# Side-chain swaps in a minibinder against a phage tail assembly protein

The target was a phage tail assembly protein, or possibly one domain of it.

Target sequence: MSASFDITRVNDNEYRVRTEAEGQSVESLFRMNPDLQGRLGGPEADEVAVVEATARFLSRHQSVIDFPPMIDLEDILATYDDAPEQIQRLLADDSPGA

Starting minibinder: PRIRREDLIELIEEVERIVERFRGDERYDDFKFYLRIIRKALDRGQLEEVLFLIMTLRRIIRRAMREIARRRRR

Here is the predicted structure of the unmutated complex.
Amino acid sequence: MSASFDITRVNDNEYRVRTEAEGQSVESLFRMNPDLQGRLGGPEADEVAVVEATARFLSRHQSVIDFPPMIDLEDILATYDDAPEQIQRLLADDSPGA
Amino acid sequence: PRIRREDLIELIEEVERIVERFRGDERYDDFKFYLRIIRKALDRGQLEEVLFLIMTLRRIIRRAMREIARRRRR
Repeated sequence: MSASFDITRVNDNEYRVRTEAEGQSVESLFRMNPDLQGRLGGPEADEVAVVEATARFLSRHQSVIDFPPMIDLEDILATYDDAPEQIQRLLADDSPGA
Repeated sequence: PRIRREDLIELIEEVERIVERFRGDERYDDFKFYLRIIRKALDRGQLEEVLFLIMTLRRIIRRAMREIARRRRR
């Protein structure tokens, strides 16, 4: 079963990402530099969709229970060379529902 | 608060030495991600967060070591 992320904007470019794992609520704050977010999703991408794709990408590398409490998109992109491609692929798969 | 910056630096350096032994391993970037965040939190004076992140990274490394040991028992 894939993780379900509950994403809430809490400030400009800051999103609370919450999920349930192993009967526990796990929460991280994602800080989304707007220039980097725009590069990933383009001008018409839903900001929440970009955050969700970023969280799903990171969950492939870290168990969700091990997510740092604060995560900057910059740090993900600086660490993982394939992150832009993989996040964009996840965005294409995660089309907005009707 | 009894958490000293100097004690955290020693813990970080110990973990960094361990992480360098994984150079070439598929998990190396995952450990470097945590080290990057740890160093940023230290620079910001967020000492409780630094300790939490060190403990999390140690847990992650221990899991990786167990997995490596499992692969070698053939």

All structures and binding outcomes here were predicted by computation, with no experimental measurement behind them.

1. Swapping aspartate 30 to isoleucine, in the binder's second helix, gave a predicted affinity far below that of the starting design, which served as the baseline. Asp30 had hydrogen-bonded to the target's His61 and Tyr80 and, through backbone, to Gln62. Ile30 rested against His61 and Gln62 without these bonds, and its branched, nonpolar side chain may have suited this polar site poorly.

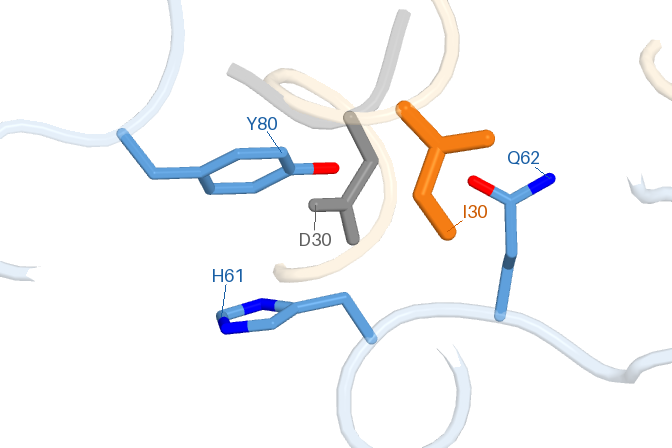
Aspartate 30 to isoleucine beside the target's His61, Gln62 and Tyr80, with the old side chain in gray, the new one in orange and target residues in blue. Each close-up shows one of several predicted models, with close polar atoms joined by dashes; only those that persist from model to model count as bonds in the text.

2. With lysine 40 swapped to aspartate, the binder was predicted to hold the target far more loosely. Lys40, also in the second helix, had formed salt bridges with the target's Asp72 and Asp75. The variant could not be placed reliably, plausibly because a negative charge now faced that acidic patch.

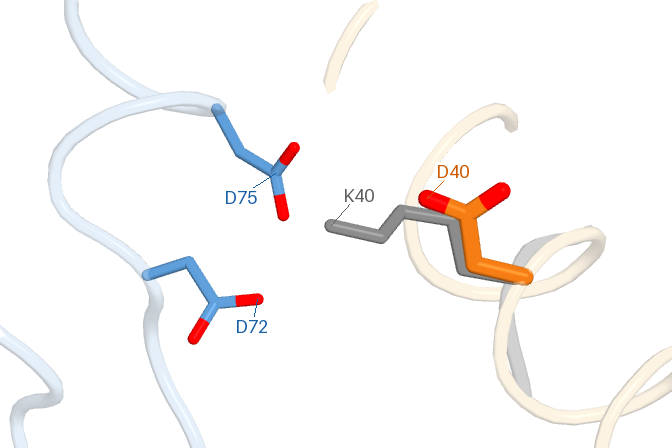
Lysine 40 to aspartate, overlaid on the earlier design's pose, with the target's Asp72 and Asp75.

3. After the swap of aspartate 29 to tyrosine, predicted affinity stayed about level with the baseline. Both side chains lay against the target's Tyr80, so the aromatic ring found no new partner. The binder kept Asp29.

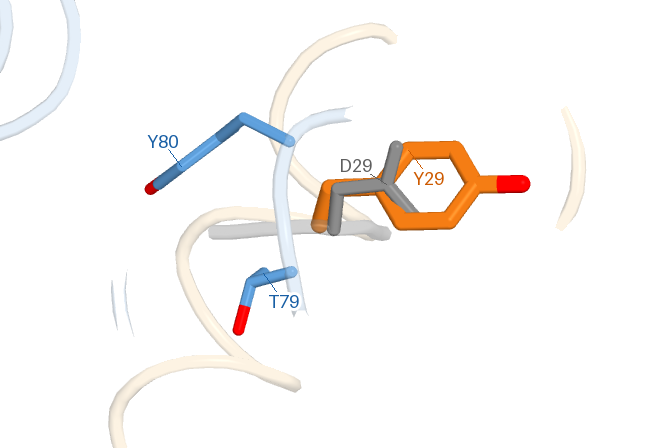
Aspartate 29 to tyrosine near the target's Thr79 and Tyr80.

4. For methionine 55 to asparagine, in the third helix, predicted binding was essentially flat. Neither residue touched the target consistently. The salt bridge from the binder's Arg59 to the target's Asp66 disappeared, apparently at little cost, and the swap was not retained.

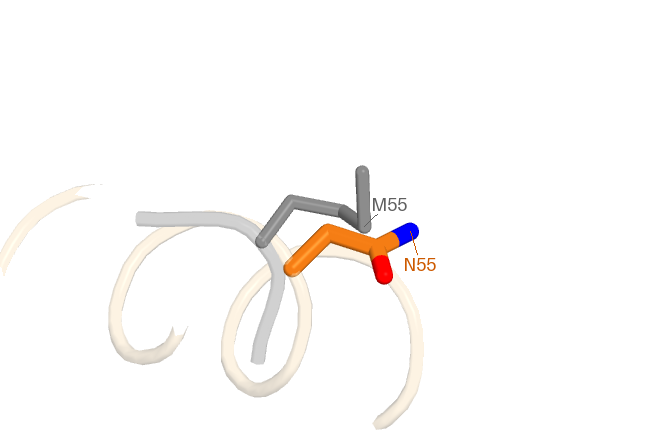
Methionine 55 to asparagine, with no target residue close enough to be drawn.

5. The variant combining lysine 40 to histidine, arginine 44 to glutamine and threonine 56 to valine had a far lower predicted affinity than the baseline. In the binder, Lys40 had paired with the target's Asp72 and Asp75, Arg44 had sat near the target's like-charged Arg31, and Thr56 had leaned on its Asp66. No dependable pose emerged, and this step alone could not apportion the loss.

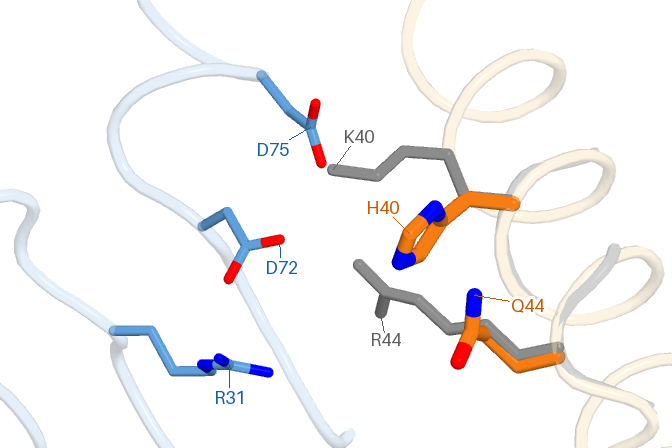
Lysine 40 to histidine and arginine 44 to glutamine, overlaid on the earlier design's pose, with the target's Arg31, Asp72 and Asp75.

6. With aspartate 30 to phenylalanine, arginine 36 to glutamate and arginine 59 to glutamate, the binder was expected to bind more loosely. Phe30 traded hydrogen bonds for packing against the target's Leu58, Gln62, Asp66 and Pro68. Glu36 put a negative charge beside the target's Asp75, where Arg36 had made a salt bridge, and Glu59 lost the pairing with Asp66. The binder's Tyr34 also lost its hydrogen bond to the target's Asp66 backbone. Repulsion may have outweighed the added packing, although no swap was tested alone.

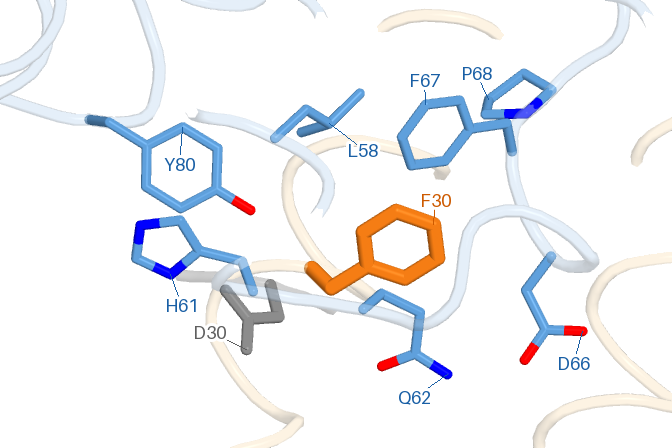
Aspartate 30 to phenylalanine among the target's Leu58, His61, Gln62, Asp66, Phe67, Pro68 and Tyr80.

7. After aspartate 30 was swapped to proline, the baseline's predicted affinity was roughly retained, and the baseline stood. Like isoleucine, Pro30 touched the target's His61 and Gln62 without hydrogen bonding, so the loss of those bonds could not by itself explain step 1. The compact ring may have fitted this early part of the helix better, but the contacts did not account for the difference.

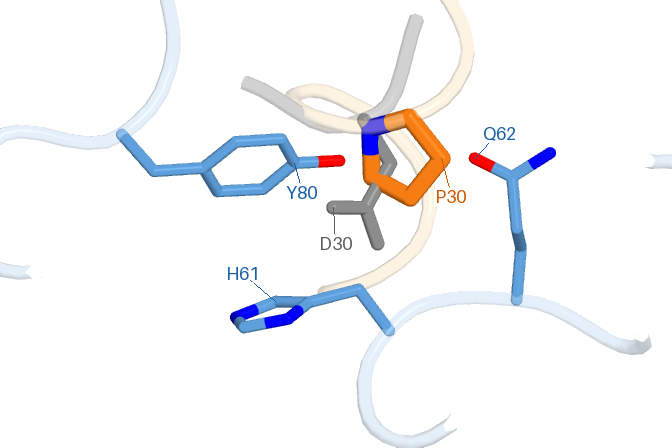
Aspartate 30 to proline beside the target's His61, Gln62 and Tyr80.

8. For lysine 40 to histidine on its own, predicted binding was sharply down. His40 hydrogen-bonded to the target's Asp75, but the salt bridges to Asp72 and Asp75 were gone. Histidine is shorter than lysine and mostly uncharged at neutral pH, which suggested that the patch needed a positive charge with reach. This swap could have sufficed for the loss in step 5.

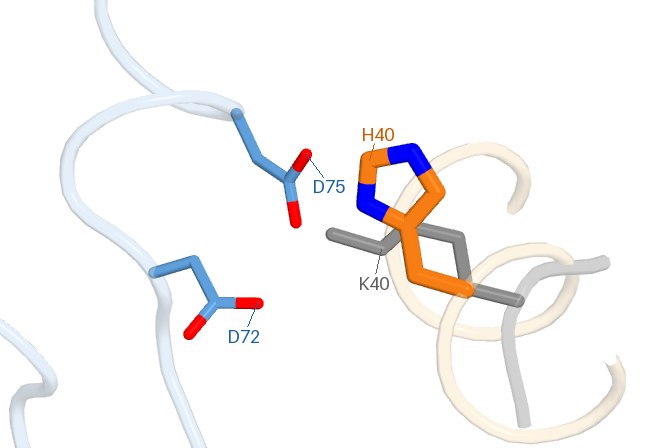
Lysine 40 to histidine facing the target's Asp72 and Asp75.

9. The variant with phenylalanine 33 to leucine, isoleucine 37 to valine and lysine 40 to arginine had a higher predicted affinity and became the baseline. Leu33 kept the packing against the target's Leu58, Asp75, Ile76 and Thr79, while giving up Pro68 and Tyr80. Val37 stayed on the target's Pro68 and also met Met70. Arg40, with its broad guanidinium group, added the target's Glu74 to the salt bridges with Asp72 and Asp75. Elsewhere in the binder, Arg36 gained a hydrogen bond to the target's Thr79, while Asp30 lost those to His61 and Gln62. Smaller hydrophobic residues and wider charge pairing may both have helped, but the credit belonged to the set.

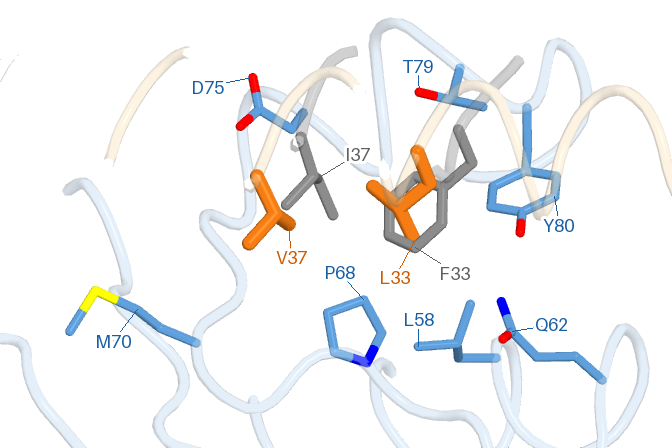
Phenylalanine 33 to leucine and isoleucine 37 to valine, with the target's Leu58, Gln62, Pro68, Met70, Asp75, Thr79 and Tyr80.

10. With aspartate 29 to serine, leucine 33 to valine and isoleucine 60 to threonine, the binder was predicted to bind much more weakly, and its pose was uncertain. In the baseline, Asp29 had touched the target's Thr79 and Tyr80, and Ile60 its Asp66. Valine may have been too short to replace Leu33 against the target's Leu58 and Ile76, though the other swaps could also have contributed.

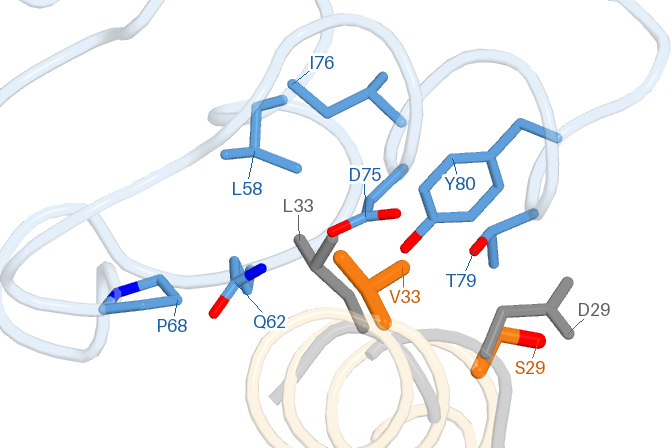
Leucine 33 to valine and aspartate 29 to serine, with the target's Leu58, Gln62, Pro68, Asp75, Ile76, Thr79 and Tyr80.

11. After the swaps of valine 37 to leucine, arginine 44 to alanine and isoleucine 60 to alanine, predicted affinity fell far below the baseline. No trustworthy placement was found. Leucine might have fitted poorly where Val37 met the target's Pro68 and Met70, while the alanines removed the side chains that had approached its Arg31 and Asp66. These effects could not be separated.

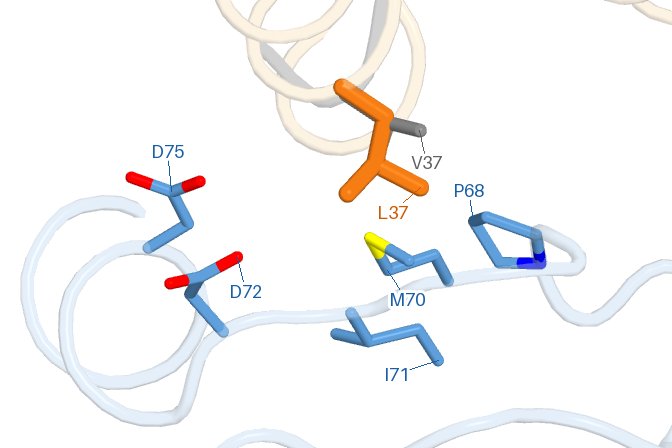
Valine 37 to leucine, overlaid on the earlier design's pose, with the target's Pro68, Met70, Ile71, Asp72 and Asp75.

12. For aspartate 29 to tyrosine, now on the newer baseline, predicted binding was again flat. Tyr29 lay against the target's Thr79 and Tyr80 just as Asp29 had. The position appeared to accept quite different chemistry, and aspartate remained.

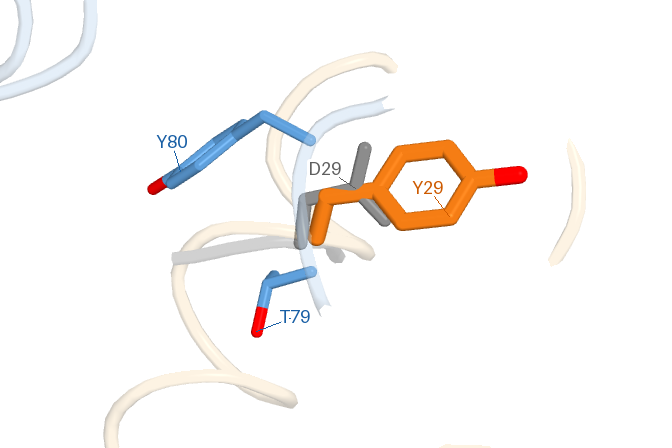
Aspartate 29 to tyrosine beside the target's Thr79 and Tyr80.

13. The variant with arginine 44 to glutamate had a much lower predicted affinity than the baseline. Yet Glu44 formed a salt bridge with the target's Arg31, replacing a close approach of like charges, so the local contacts did not explain the result. One possibility was that the binder's positive charge mattered more broadly against this largely acidic surface.

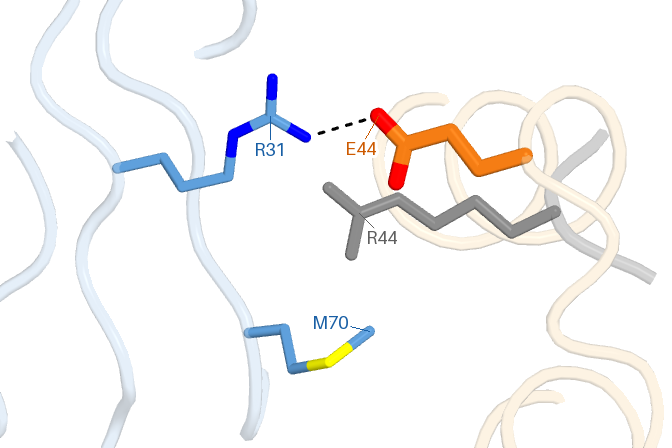
Arginine 44 to glutamate near the target's Arg31 and Met70.

14. With arginine 63 swapped to histidine, the binder was expected to grip the target far less tightly. Arg63, in the third helix, had formed a salt bridge with the target's Asp66, whereas His63 made no lasting contact. The binder's Leu33 also slipped off the target's Leu58. As at position 40, histidine probably lacked the length and charge required.

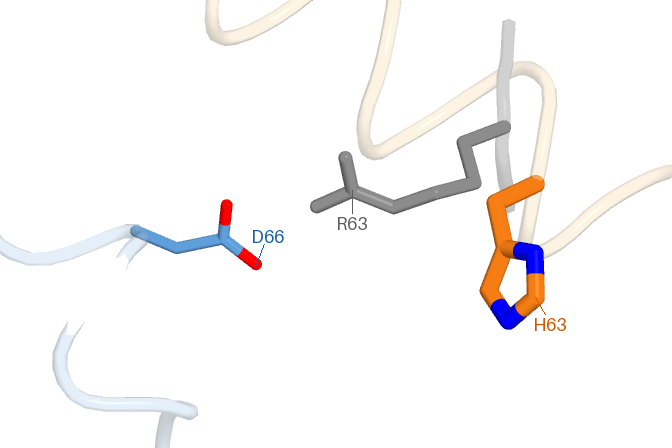
Arginine 63 to histidine near the target's Asp66.

15. After aspartate 30 to arginine, arginine 36 to aspartate and arginine 40 to isoleucine, predicted affinity was greatly diminished, with no reliable pose. Asp30 had hydrogen-bonded to the target's Tyr80, Arg36 to its Thr79, and Arg40 had paired with its Asp72, Glu74 and Asp75. Stripping positive charge from opposite that patch was a likely cause, though none of these swaps was isolated.

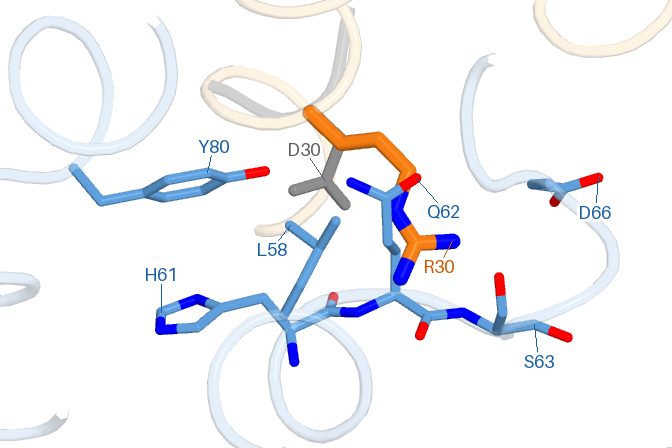
Aspartate 30 to arginine, overlaid on the earlier design's pose, with the target's Leu58, His61, Gln62, Ser63, Asp66 and Tyr80.

16. For leucine 33 to methionine, predicted binding was down. Met33 kept the target's Asp75, Ile76 and Thr79 and reached Tyr80, but lost Leu58. The binder's Val37 and Leu53 also parted from the target's Met70 and Pro69, respectively. Although Asp30 regained its hydrogen bonds to the target's His61 and Gln62, the flexible, unbranched methionine seemed to support the hydrophobic packing less well than leucine.

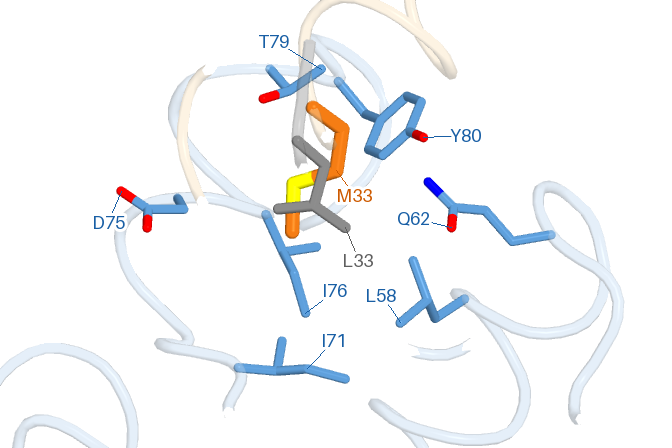
Leucine 33 to methionine among the target's Leu58, Gln62, Ile71, Asp75, Ile76, Thr79 and Tyr80.

17. The variant with aspartate 30 to asparagine had a higher predicted affinity and became the baseline. Asn30 preserved the packing against the target's His61 and Gln62 and the hydrogen bond to Tyr80, and added a bond to the His61 backbone. Asparagine is about the size of aspartate, but its amide can donate a hydrogen bond to a backbone carbonyl. That ability, perhaps with the removal of a negative charge, plausibly explained the gain.

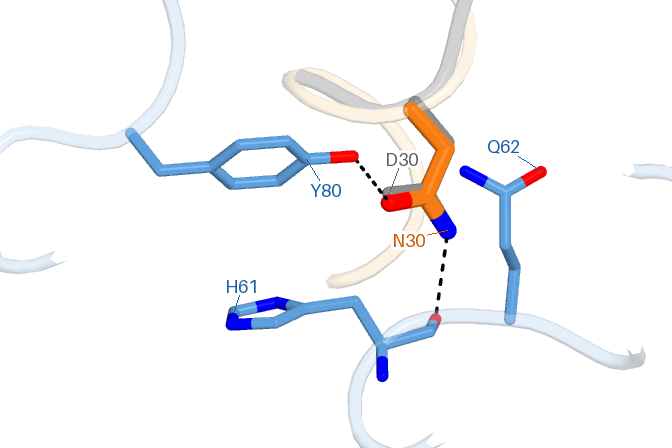
Asparagine in place of aspartate 30, beside the target's His61, Gln62 and Tyr80.

18. With asparagine 30 to arginine, lysine 32 to asparagine and arginine 40 to tyrosine, the binder was predicted to bind far more loosely and could not be positioned with confidence. Lys32 had only grazed the target's Thr79. The likelier causes were the replacement of Asn30, which had bonded to the target's His61 and Tyr80, and of Arg40, whose salt bridges a neutral tyrosine could not reproduce.

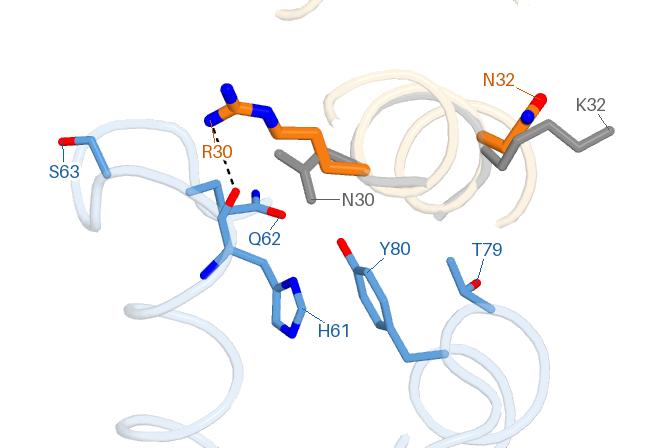
Asparagine 30 to arginine and lysine 32 to asparagine, with the target's His61, Gln62, Ser63, Thr79 and Tyr80.

The best design was that of step 17, which carried aspartate 30 to asparagine, phenylalanine 33 to leucine, isoleucine 37 to valine and lysine 40 to arginine. Its predicted affinity was far above that of the starting design, and its interface was modelled with confidence.

Final minibinder: PRIRREDLIELIEEVERIVERFRGDERYDNFKLYLRVIRRALDRGQLEEVLFLIMTLRRIIRRAMREIARRRRR

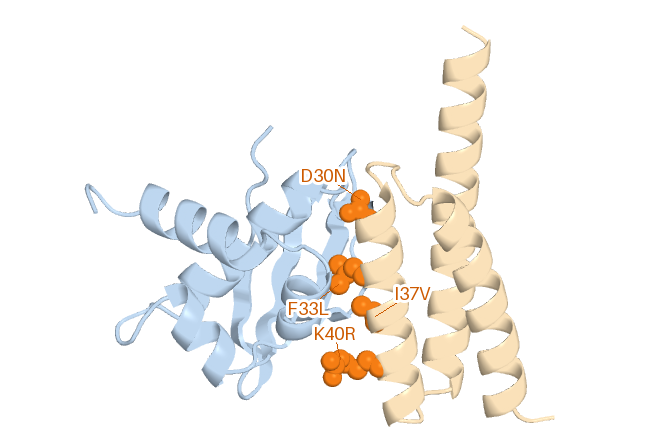
The final complex, with the target in pale blue, the binder in pale orange and the side chains that differ from the start as orange spheres.

The predictions favored a binder whose second helix carried most of the interface. Position 30 did best with a small, neutral amide bonded to the target's His61 backbone and Tyr80; proline was tolerated there, but isoleucine was not. Position 33 favored leucine over methionine against the target's Leu58, Ile76 and Thr79, alongside valine at 37 on Pro68 and Met70, although that valine was never tested alone. In the third helix, the binder's Leu53 and Ile60 added packing against the target's Pro69 and Asp66, respectively, while positions 29 and 55 accepted the swaps tried singly with little effect.

The predictions also favored long, positively charged side chains opposite the target's acidic residues: arginine at binder position 40 for Asp72, Glu74 and Asp75, at 63 for Asp66 and, less directly shown, at 36 beside Asp75 and Thr79. The swaps to avoid were histidine at 40 or 63 and an acidic residue at 40, 44 or probably 36, even where, as at 44, it offered a new salt bridge.